# Reading an Antibody Interface on SepF, One Substitution at a Time

## The starting design and how it sits

The target is the cell division protein SepF from an unclassified member of Candidatus Altiarchaeales, perhaps only one domain of it. SepF proteins help anchor the division machinery to the cell membrane. The binder is an antibody Fv, a heavy and a light variable domain. Every structure and every change in binding described here is computed by a model, not measured in a laboratory.

Target sequence: MGVLDIFSGGKPGREEEIDINEFLEGISHVDEDTAKAWVEVMKLERAEDVDSITSKLEANNIVVIDISPMLKNKEGIKKSVMELKKVCLEIDGDIGRVSSHQIIAVPEGMRVRKS

Starting design: VH: QVQLPESGPRLVKPSETLSLTCSVSGESINNWVVERTWIRQHPGKGLEWIGNILRIVGTFYSPSLKTRLTISIDTSKNQFYLRLNSATAADTAVYYCARDLLLDPETDAVVYALAVWGQGTTVTVSS VL: DIVMTQSPLSLPVTPGEPASISCRSSQSLLNSNGNNRLDWYLQKPGQSPQLLIYLASRRFSGVPDRFSGSGSGTYFTLKISRVEAEDVGVYYCMQNVDDHYTFGQGTKVEIK

Co-folded model of the target and the binder:
Amino acid sequence: MGVLDIFSGGKPGREEEIDINEFLEGISHVDEDTAKAWVEVMKLERAEDVDSITSKLEANNIVVIDISPMLKNKEGIKKSVMELKKVCLEIDGDIGRVSSHQIIAVPEGMRVRKS
Amino acid sequence: QVQLPESGPRLVKPSETLSLTCSVSGESINNWVVERTWIRQHPGKGLEWIGNILRIVGTFYSPSLKTRLTISIDTSKNQFYLRLNSATAADTAVYYCARDLLLDPETDAVVYALAVWGQGTTVTVSS
Amino acid sequence: DIVMTQSPLSLPVTPGEPASISCRSSQSLLNSNGNNRLDWYLQKPGQSPQLLIYLASRRFSGVPDRFSGSGSGTYFTLKISRVEAEDVGVYYCMQNVDDHYTFGQGTKVEIK
């Protein structure tokens, strides 16, 4: 772990390297009972996962999808993304690319902005 | 009726960068699952696959060209590009851009076959 | 990389008669979904290549039914049941089973 963004301004007496992942897990957790919607983080491992992703979108959730498990299956990725795009169009949502191997699908009324 | 005119028929000096543009009309290049491909043909020779880009996955390059080759997309201009660094006379060829069929309309099988081709552009690498 | 070998490299033909071109690959072109990732292209004189056959045997839209493809694994054949004058040109097979696609050397078909 080579995190360079050390939490230098935070706490007196902190002289050890901070694990960013460990730090993030420890700072806060939102009460699930107050959420109006979720940002779901999911993996695309097989074709059936499109159904699960679709269910989340239909429940007005944002879904961040990691396609890295399927990178050696270009055929499966192409079919799955085409199906997700069709779903997003049908519900008046959107789909966009977040990173090299992550895509985001958003429900009705939302759009993915690229700058 | 998708069209893929290549631009930049060029005389390129050895050691300089060979740069070509494929302009896409009749469809948006912002389709992440369509493969965008470059192919070349040396004078009097057969076809050689150079590489392609599938936006949702990444780029794939011919091993012989990989160290000198970049393929990229500019969605705002509806174009994709070929850049081949350190050009030599061996890079003299007609260059084509192409795009895949995507799906077999009867079976929905995914198809990588190159259904649409540009008209080709000649690049000469010479002093 | 997968080596694609076409035979013959030159094929003189008589209009009205059948023609056959073979393509052999150094590795199987059958992918995990059961599809043979082999295409056939024709480059007519002075033109860009055009797709004829995909997935070994599927005819592309607008391609006459005198063209047919067959084969599986490492050996594939393109047949023209009755050659016409407009069929002259160079025929290429291409594999797209994995990351790096490759063409065969080409088969030049010309009228005797």

Numbering runs sequentially along each chain. Binder residues are marked heavy or light; the others belong to the target.

The site centers on a target helix rich in lysine: Lys74, Glu75, Ile77, Lys78, Lys79, Val81, Met82 and Lys85. Beside it lie strand residues Ile95, Gly96, Arg97 and Ile103. The heavy chain covers most of this surface. Its Trp32, in CDR-H1, rests on Val81 and the strands; Leu54 and Ile56, in CDR-H2, cover greasy parts of the helix; and Asp100, in CDR-H3, forms a salt bridge with Lys78. The light chain holds the rim, where Asn31, Asn33 and Arg37 all reach Glu75 and Tyr101 reaches Lys74.

This is the first working design. Each step alters it, and the result is compared with it.

## CDR-H3 and its neighbors over the lysine helix

Problem: Step 1 makes one substitution in CDR-H3, heavy p.Asp108Val. The backbone of Asp108 hydrogen-bonds to Lys79. Is the variant predicted to bind the target less or more avidly than the working design?

Solution: Less avidly, by the model's estimate, so Asp108 stays. The model offers no reliable pose for Val108, so its contacts cannot be read. Removing a negative charge near a lysine may contribute.

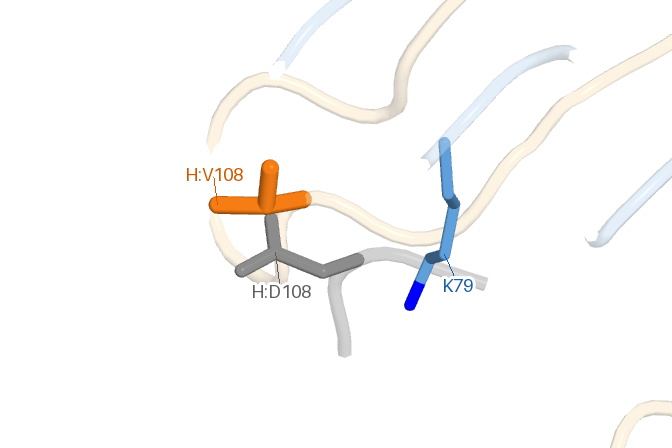
Heavy p.Asp108Val beside the target's Lys79, with the old side chain in gray, the new one in orange and the target residue in blue. In every panel, a dashed line is a polar contact in that particular model; a bond that most other predictions lack is treated as absent in the text.

Problem: Step 2 combines heavy p.Leu54Pro, p.Asp100Arg and p.Tyr112Met. Leu54 covers Lys74 and Lys78, and Asp100 pairs with Lys78. Tyr112 lies against the same two lysines, and its side chain hydrogen-bonds to the backbone of Glu75. Do these substitutions weaken or strengthen predicted binding?

Solution: They weaken it greatly, and none is kept. Again there is no trustworthy pose. Arg100 would set a positive charge near Lys78, a likely source of repulsion, but the three effects cannot be separated.

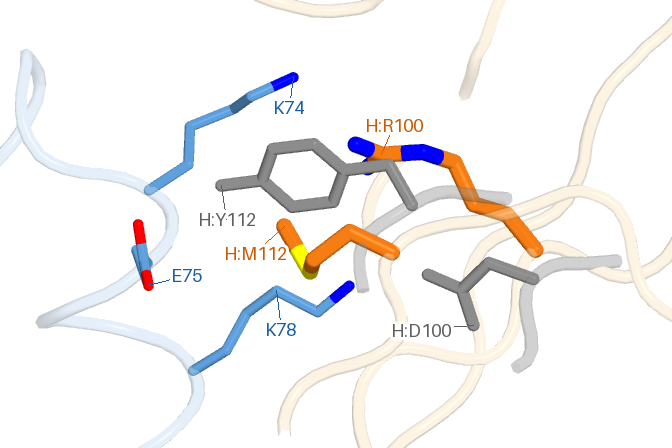
Heavy p.Tyr112Met and p.Asp100Arg, laid onto the earlier design's pose, near the target's Lys74, Glu75 and Lys78.

Problem: Step 3 brings together heavy p.Asp100Asn, heavy p.Leu102Thr and light p.Arg37Gln. Asp100 has its salt bridge with Lys78, Leu102 sits against Met82, and light Arg37 pairs with Glu75 from CDR-L1. What is the net effect on predicted binding?

Solution: A net loss, and the working design is unchanged. The new contacts cannot be modelled with confidence. Asn and Gln are both neutral, so neither can replace a salt bridge, which may explain part of the loss.

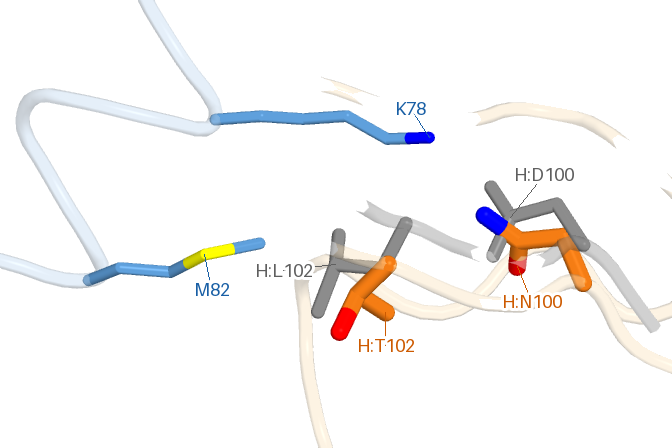
Heavy p.Leu102Thr and p.Asp100Asn near the target's Lys78 and Met82.

## From the Arg97 strand to the light-chain rim

Problem: Step 4 joins heavy p.Arg55Gln, heavy p.Leu103Tyr and light p.Asp98Pro. The backbone of Arg55, in CDR-H2, hydrogen-bonds to Arg97, while its side chain lies near the like charges of Arg97 and Lys114. Leu103 touches Met82, and light Asp98, in CDR-L3, has only a marginal contact with Lys74. How is the variant predicted to bind compared with the working design?

Solution: It is expected to bind far more tightly, and all three substitutions are carried forward. Gln55 keeps the backbone bond, Tyr103 still meets Met82, and Pro98 remains marginal. Heavy Asp108 also gains a salt bridge with Lys79. Relief of the positive crowding around residue 55 is a plausible cause, though the trio was never split.

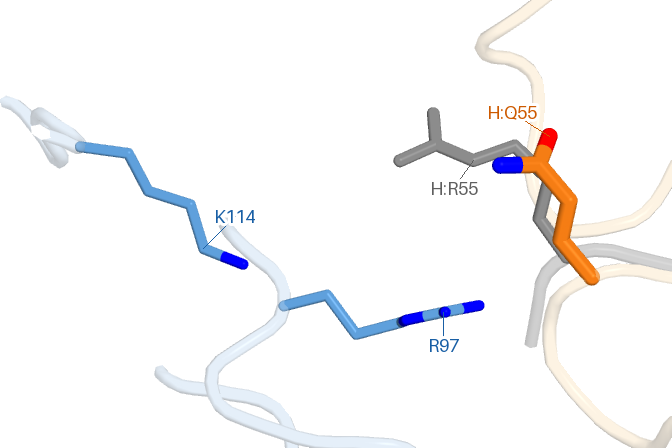
Heavy p.Arg55Gln near the target's Arg97 and Lys114.

Problem: Step 5 makes three CDR-H3 substitutions, heavy p.Asp100Gln, p.Tyr103Lys and p.Asp108Glu. Asp100 pairs with Lys78, Tyr103 covers Met82, and Asp108 holds Lys79 through both a backbone hydrogen bond and a salt bridge. Would they likely compromise the binder's hold on the target?

Solution: Yes, the hold is predicted to weaken, so the working design stands. Gln100 now hydrogen-bonds to Lys85, and Lys103 pairs with Asp92 but sits near the like charge of Arg111. Glu108 has no lasting contact. The whole pose differs, so the loss cannot be pinned on one residue.

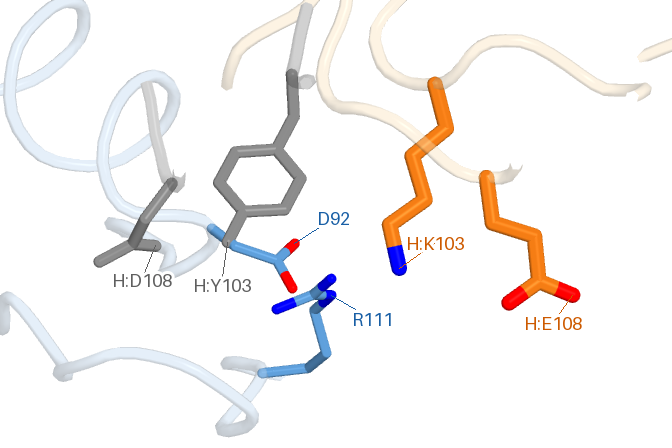
Heavy p.Tyr103Lys and p.Asp108Glu near the target's Asp92 and Arg111, with the old binder laid onto the new pose.

Problem: Step 6 tests light p.Tyr101Gln alone. Tyr101, in CDR-L3, hydrogen-bonds to Lys74. Is the variant predicted to bind less or more avidly than the working design?

Solution: About equally avidly, so Tyr101 is retained. Gln101 makes no lasting contact with the target, which suggests that the lost hydrogen bond contributes little here.

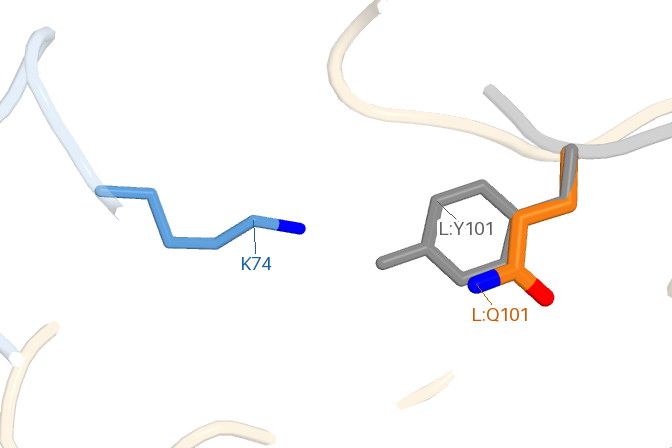
Light p.Tyr101Gln near the target's Lys74.

## The greasy contacts of CDR-H3

Problem: Step 7 makes a single substitution, heavy p.Leu102Tyr. Leu102 rests against Met82. Does the change weaken or strengthen predicted binding?

Solution: It weakens it greatly, and Leu102 stays. Tyr102 finds no stable partner and the pose shifts. Heavy Val33 loses its backbone bond to Lys78, and Asp108 loses both links to Lys79. The larger, more polar side chain probably does not suit the space leucine fills.

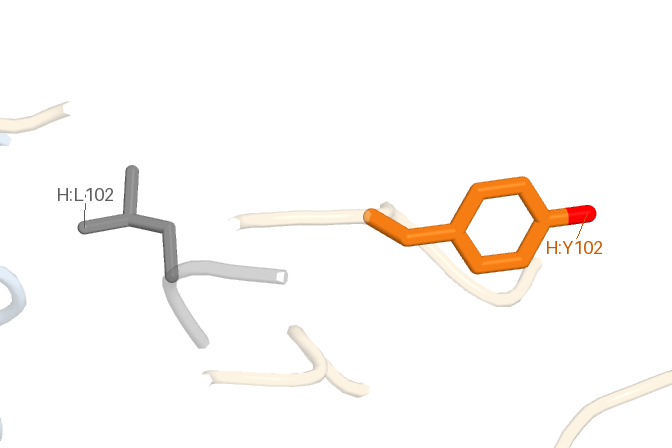
Heavy p.Leu102Tyr with the old binder laid onto the new pose, where no target residue is close enough to be drawn.

Problem: Step 8 tests heavy p.Val110Ile alone. Val110 lies over Glu75, Lys78 and Lys79. What is the net effect on predicted binding?

Solution: A net gain, and Ile110 joins the working design. It touches the same three residues as before. Isoleucine is slightly larger and greasier than valine, so it may cover the carbon chains of the lysines better.

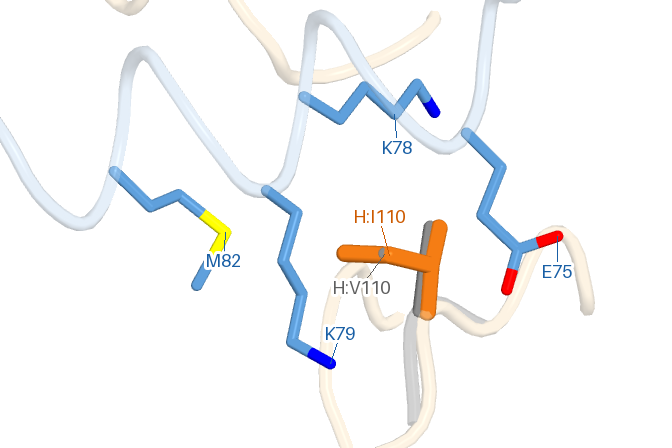
Heavy p.Val110Ile near the target's Glu75, Lys78, Lys79 and Met82.

## CDR-H2 and the light-chain rim

Problem: Step 9 isolates a position seen earlier, with heavy p.Leu54Ala. Leu54 covers Lys74 and Lys78. How is the variant predicted to bind compared with the working design?

Solution: Far more weakly, so Leu54 remains. No dependable pose emerges for Ala54. Alanine is much smaller, and the loss of greasy surface over the two lysines is the likely reason.

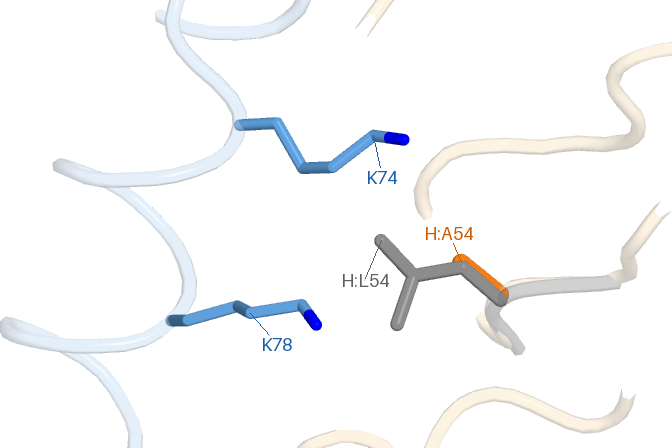
Heavy p.Leu54Ala, laid onto the earlier design's pose, near the target's Lys74 and Lys78.

Problem: Step 10 changes light p.His100Val, in CDR-L3. His100 has no lasting contact with the target. Would the substitution likely compromise the binder's hold?

Solution: Unlikely; the hold is predicted to stay about the same, and His100 is kept. Val100 also lacks a stable contact, which fits the neutral result.

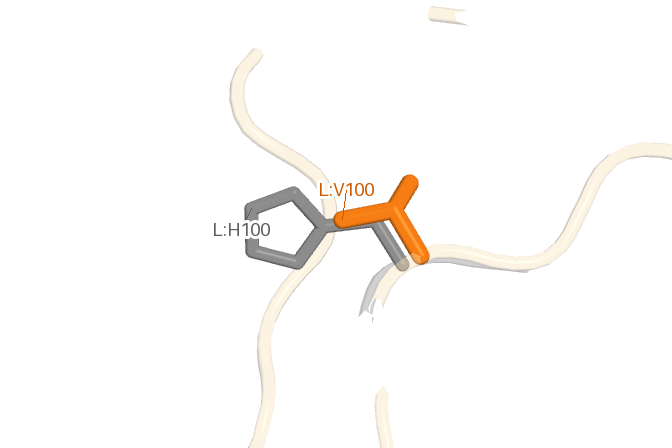
Light p.His100Val, with no target residue close enough to be drawn.

Problem: Step 11 combines heavy p.Leu54Ile, heavy p.Leu102Phe and light p.Arg37Lys. Leu54 covers Lys74 and Lys78, Leu102 meets Met82, and light Arg37 pairs with Glu75. Is the variant predicted to bind less or more avidly than the working design?

Solution: Far less avidly, and nothing is carried forward. Lys37 keeps the salt bridge, and Phe102 touches Lys78 as well as Met82, but Ile54 has only faint contact with its lysines. Heavy Val33, Glu35 and Ile56 each lose a contact too. The contacts do not show which substitution is responsible.

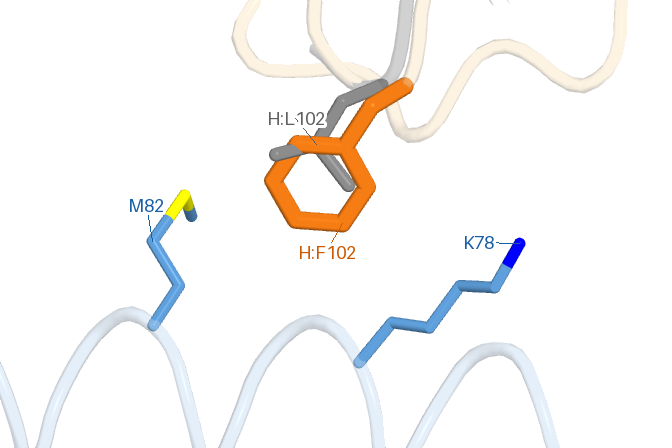
Heavy p.Leu102Phe near the target's Lys78 and Met82.

## CDR-H1 together with CDR-H3

Problem: Step 12 joins heavy p.Asn31Asp, p.Val34Thr and p.Tyr103Phe. Asn31, in CDR-H1, only grazes Lys85, Val34 has no lasting contact, and Tyr103 covers Met82. Do these substitutions weaken or strengthen predicted binding?

Solution: They strengthen it, and all three enter the working design. The backbone of Asp31 now hydrogen-bonds to Lys85, Thr34 still touches nothing, and Phe103 keeps Met82. Heavy Asp108 loses its salt bridge with Lys79. A negative charge near Lys85 may help, but the effects are not separated.

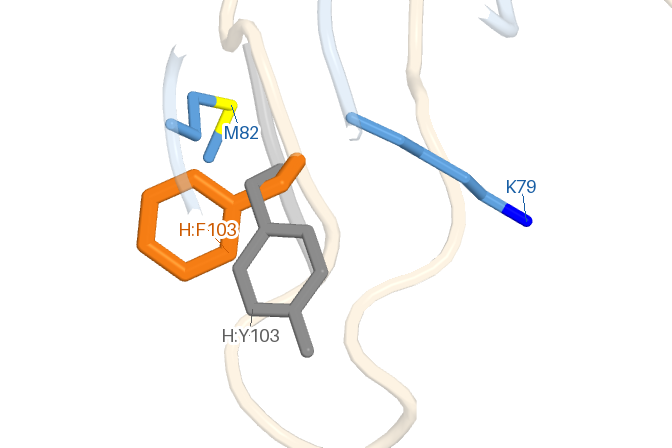
Heavy p.Tyr103Phe near the target's Lys79 and Met82.

Problem: Step 13 returns to the rim with light p.Tyr101Phe alone. Tyr101 hydrogen-bonds to Lys74. What is the net effect on predicted binding?

Solution: Almost none, and Tyr101 stays. Phe101 only grazes Lys74. As with glutamine, losing the hydrogen bond appears to cost little.

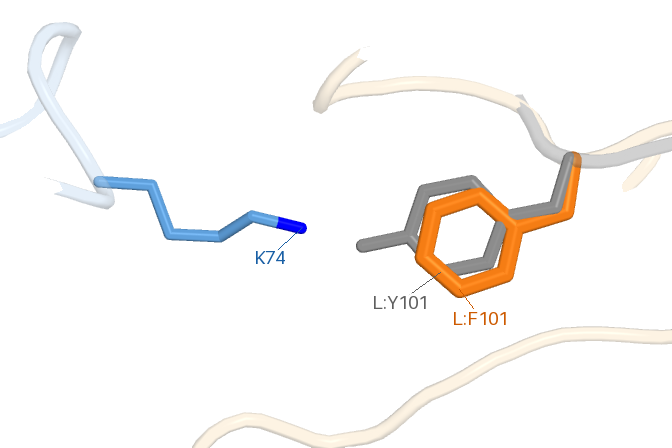
Light p.Tyr101Phe near the target's Lys74.

Problem: Step 14 combines heavy p.Asp100Leu, heavy p.Tyr112Gln and light p.Asn31Asp. Asp100 pairs with Lys78, Tyr112 covers Lys74 and Lys78, and light Asn31 hydrogen-bonds to Glu75. How is the variant predicted to bind compared with the working design?

Solution: Far more weakly, so none is adopted. Leu100 scarcely meets Lys78, and light Asp31 has no lasting contact. Gln112 hydrogen-bonds to Glu75 and Lys78, yet contacts from heavy Val33, heavy Ile110 and light Asn33 disappear. Poorly placed charge is a possible cause: Leu100 cannot pair with lysine, and light Asp31 would face the like charge of Glu75.

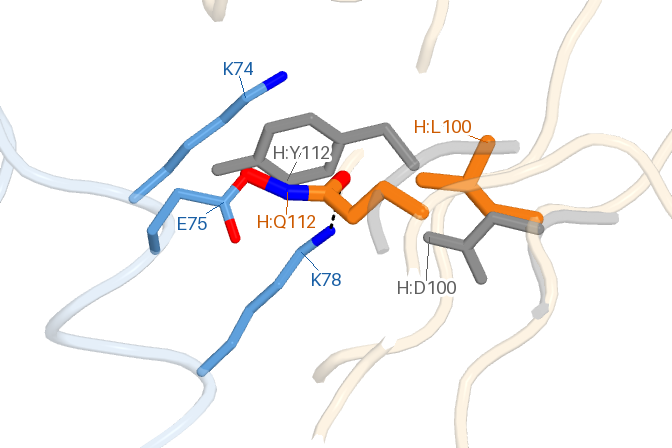
Heavy p.Tyr112Gln and p.Asp100Leu near the target's Lys74, Glu75 and Lys78.

Problem: Step 15 brings together heavy p.Arg36Trp, heavy p.Tyr112Asn and light p.Pro98Asp. Arg36 has no lasting contact, Tyr112 covers Lys74 and Lys78, and light Pro98 is marginal to Lys74. Would they likely compromise the hold?

Solution: Yes, the model expects a weaker hold, and the working design is unchanged. Trp36 gains no contact, Asp98 stays marginal, and Asn112 only grazes Lys78. Heavy Val33 and Glu35 each lose a contact. The missing aromatic ring at position 112 may matter, though the trio is not separated.

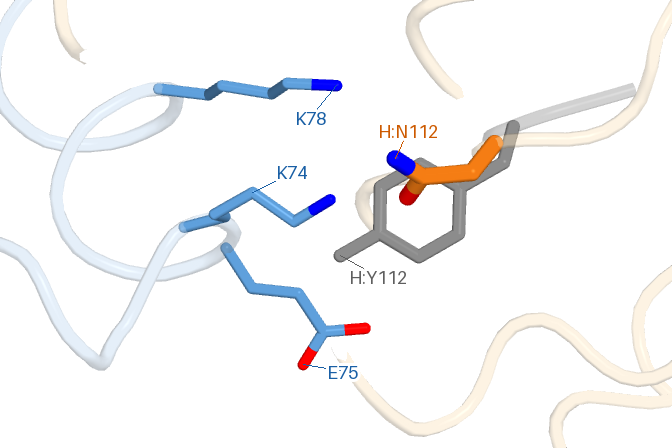
Heavy p.Tyr112Asn near the target's Lys74, Glu75 and Lys78.

Problem: Step 16 combines heavy p.Asp31Leu, p.Asp100Gly and p.Ile110Thr. The backbone of Asp31 bonds to Lys85, Asp100 pairs with Lys78, and Ile110 covers Glu75, Lys78 and Lys79. Is the variant predicted to bind less or more avidly than the working design?

Solution: Far less avidly, so all three original residues stay. No reliable pose is available. Glycine has no charge to offer Lys78, which probably accounts for some of the loss.

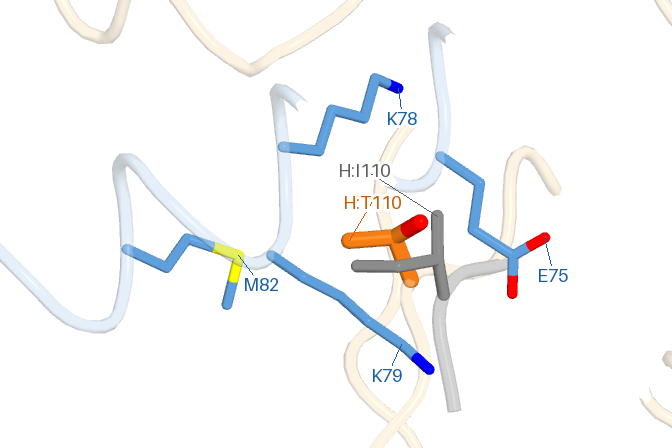
Heavy p.Ile110Thr, laid onto the earlier design's pose, near the target's Glu75, Lys78, Lys79 and Met82.

Problem: Step 17 changes the same three positions, with heavy p.Asp31Trp, p.Asp100Lys and p.Ile110His. The original contacts are those of step 16. Do these substitutions weaken or strengthen predicted binding?

Solution: They weaken it greatly, and the working design stands. The pose is again too uncertain to read. Lys100 would bring a positive charge toward Lys78, so repulsion is a reasonable inference.

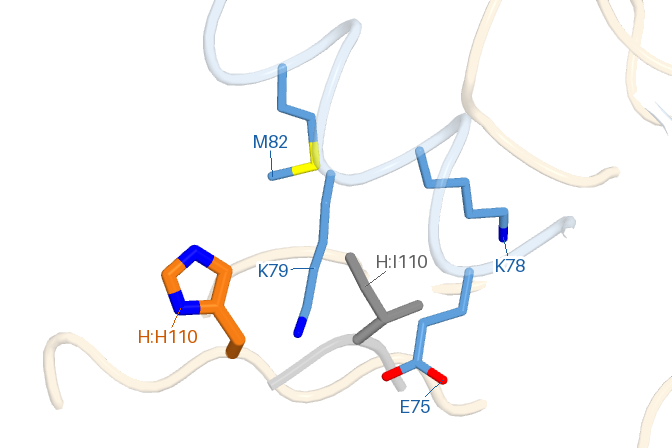
Heavy p.Ile110His, laid onto the earlier design's pose, near the target's Glu75, Lys78, Lys79 and Met82.

## The final design

The overall best is the working design from step 12, predicted to bind far better than the start. It carries heavy Asp31, Thr34, Gln55, Phe103 and Ile110, and light Pro98.

Final design: VH: QVQLPESGPRLVKPSETLSLTCSVSGESINDWVTERTWIRQHPGKGLEWIGNILQIVGTFYSPSLKTRLTISIDTSKNQFYLRLNSATAADTAVYYCARDLLFDPETDAIVYALAVWGQGTTVTVSS VL: DIVMTQSPLSLPVTPGEPASISCRSSQSLLNSNGNNRLDWYLQKPGQSPQLLIYLASRRFSGVPDRFSGSGSGTYFTLKISRVEAEDVGVYYCMQNVPDHYTFGQGTKVEIK

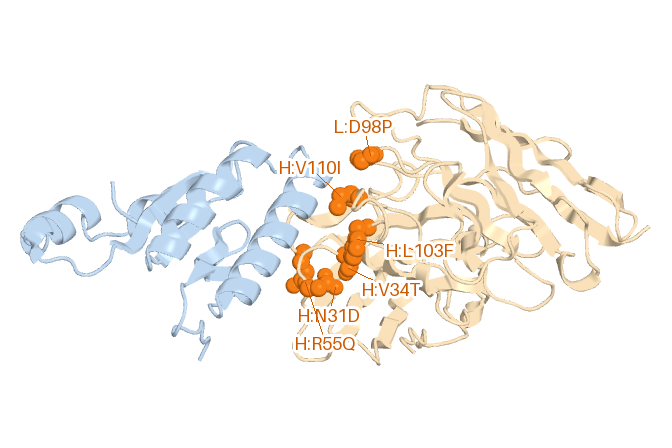
The whole final complex, with the target in pale blue, the binder in pale orange and the side chains that differ from the start as orange spheres.

## What this target wants from a binder

The predictions favor a heavy chain that lays greasy side chains over the lysine helix and places negative charge beside its lysines. Leucine at heavy 54 has the clearest support: alanine alone is very costly, and proline and isoleucine appear only in losing combinations. Leucine also looks best at heavy 102, where tyrosine alone is very costly. At heavy 110, isoleucine improves on valine, while threonine and histidine appear only in groups that fare far worse.

Aspartate at heavy 100 is favored for its salt bridge with Lys78. All six replacements sit in weaker variants, but none was tested alone. Tyrosine at heavy 112 has similar, equally indirect support. Heavy 103 seems to suit an aromatic residue over Met82, and heavy 31 an aspartate near Lys85, though both arrived in combinations. Valine at heavy 108 is unfavorable, yet Asp108 has no listed contact in the final interface, so its role remains unclear.

At the rim, light Asn31, Asn33 and Arg37 all engage Glu75, and changes at 31 and 37 occur only in weaker combinations. Light 100 and 101 tolerate the substitutions tried. The predictions advise against extra positive charge facing Lys78 and against trimming the greasy cover over the helix. Removing positive charge near Arg97 and Lys114 may help, but that change was never isolated.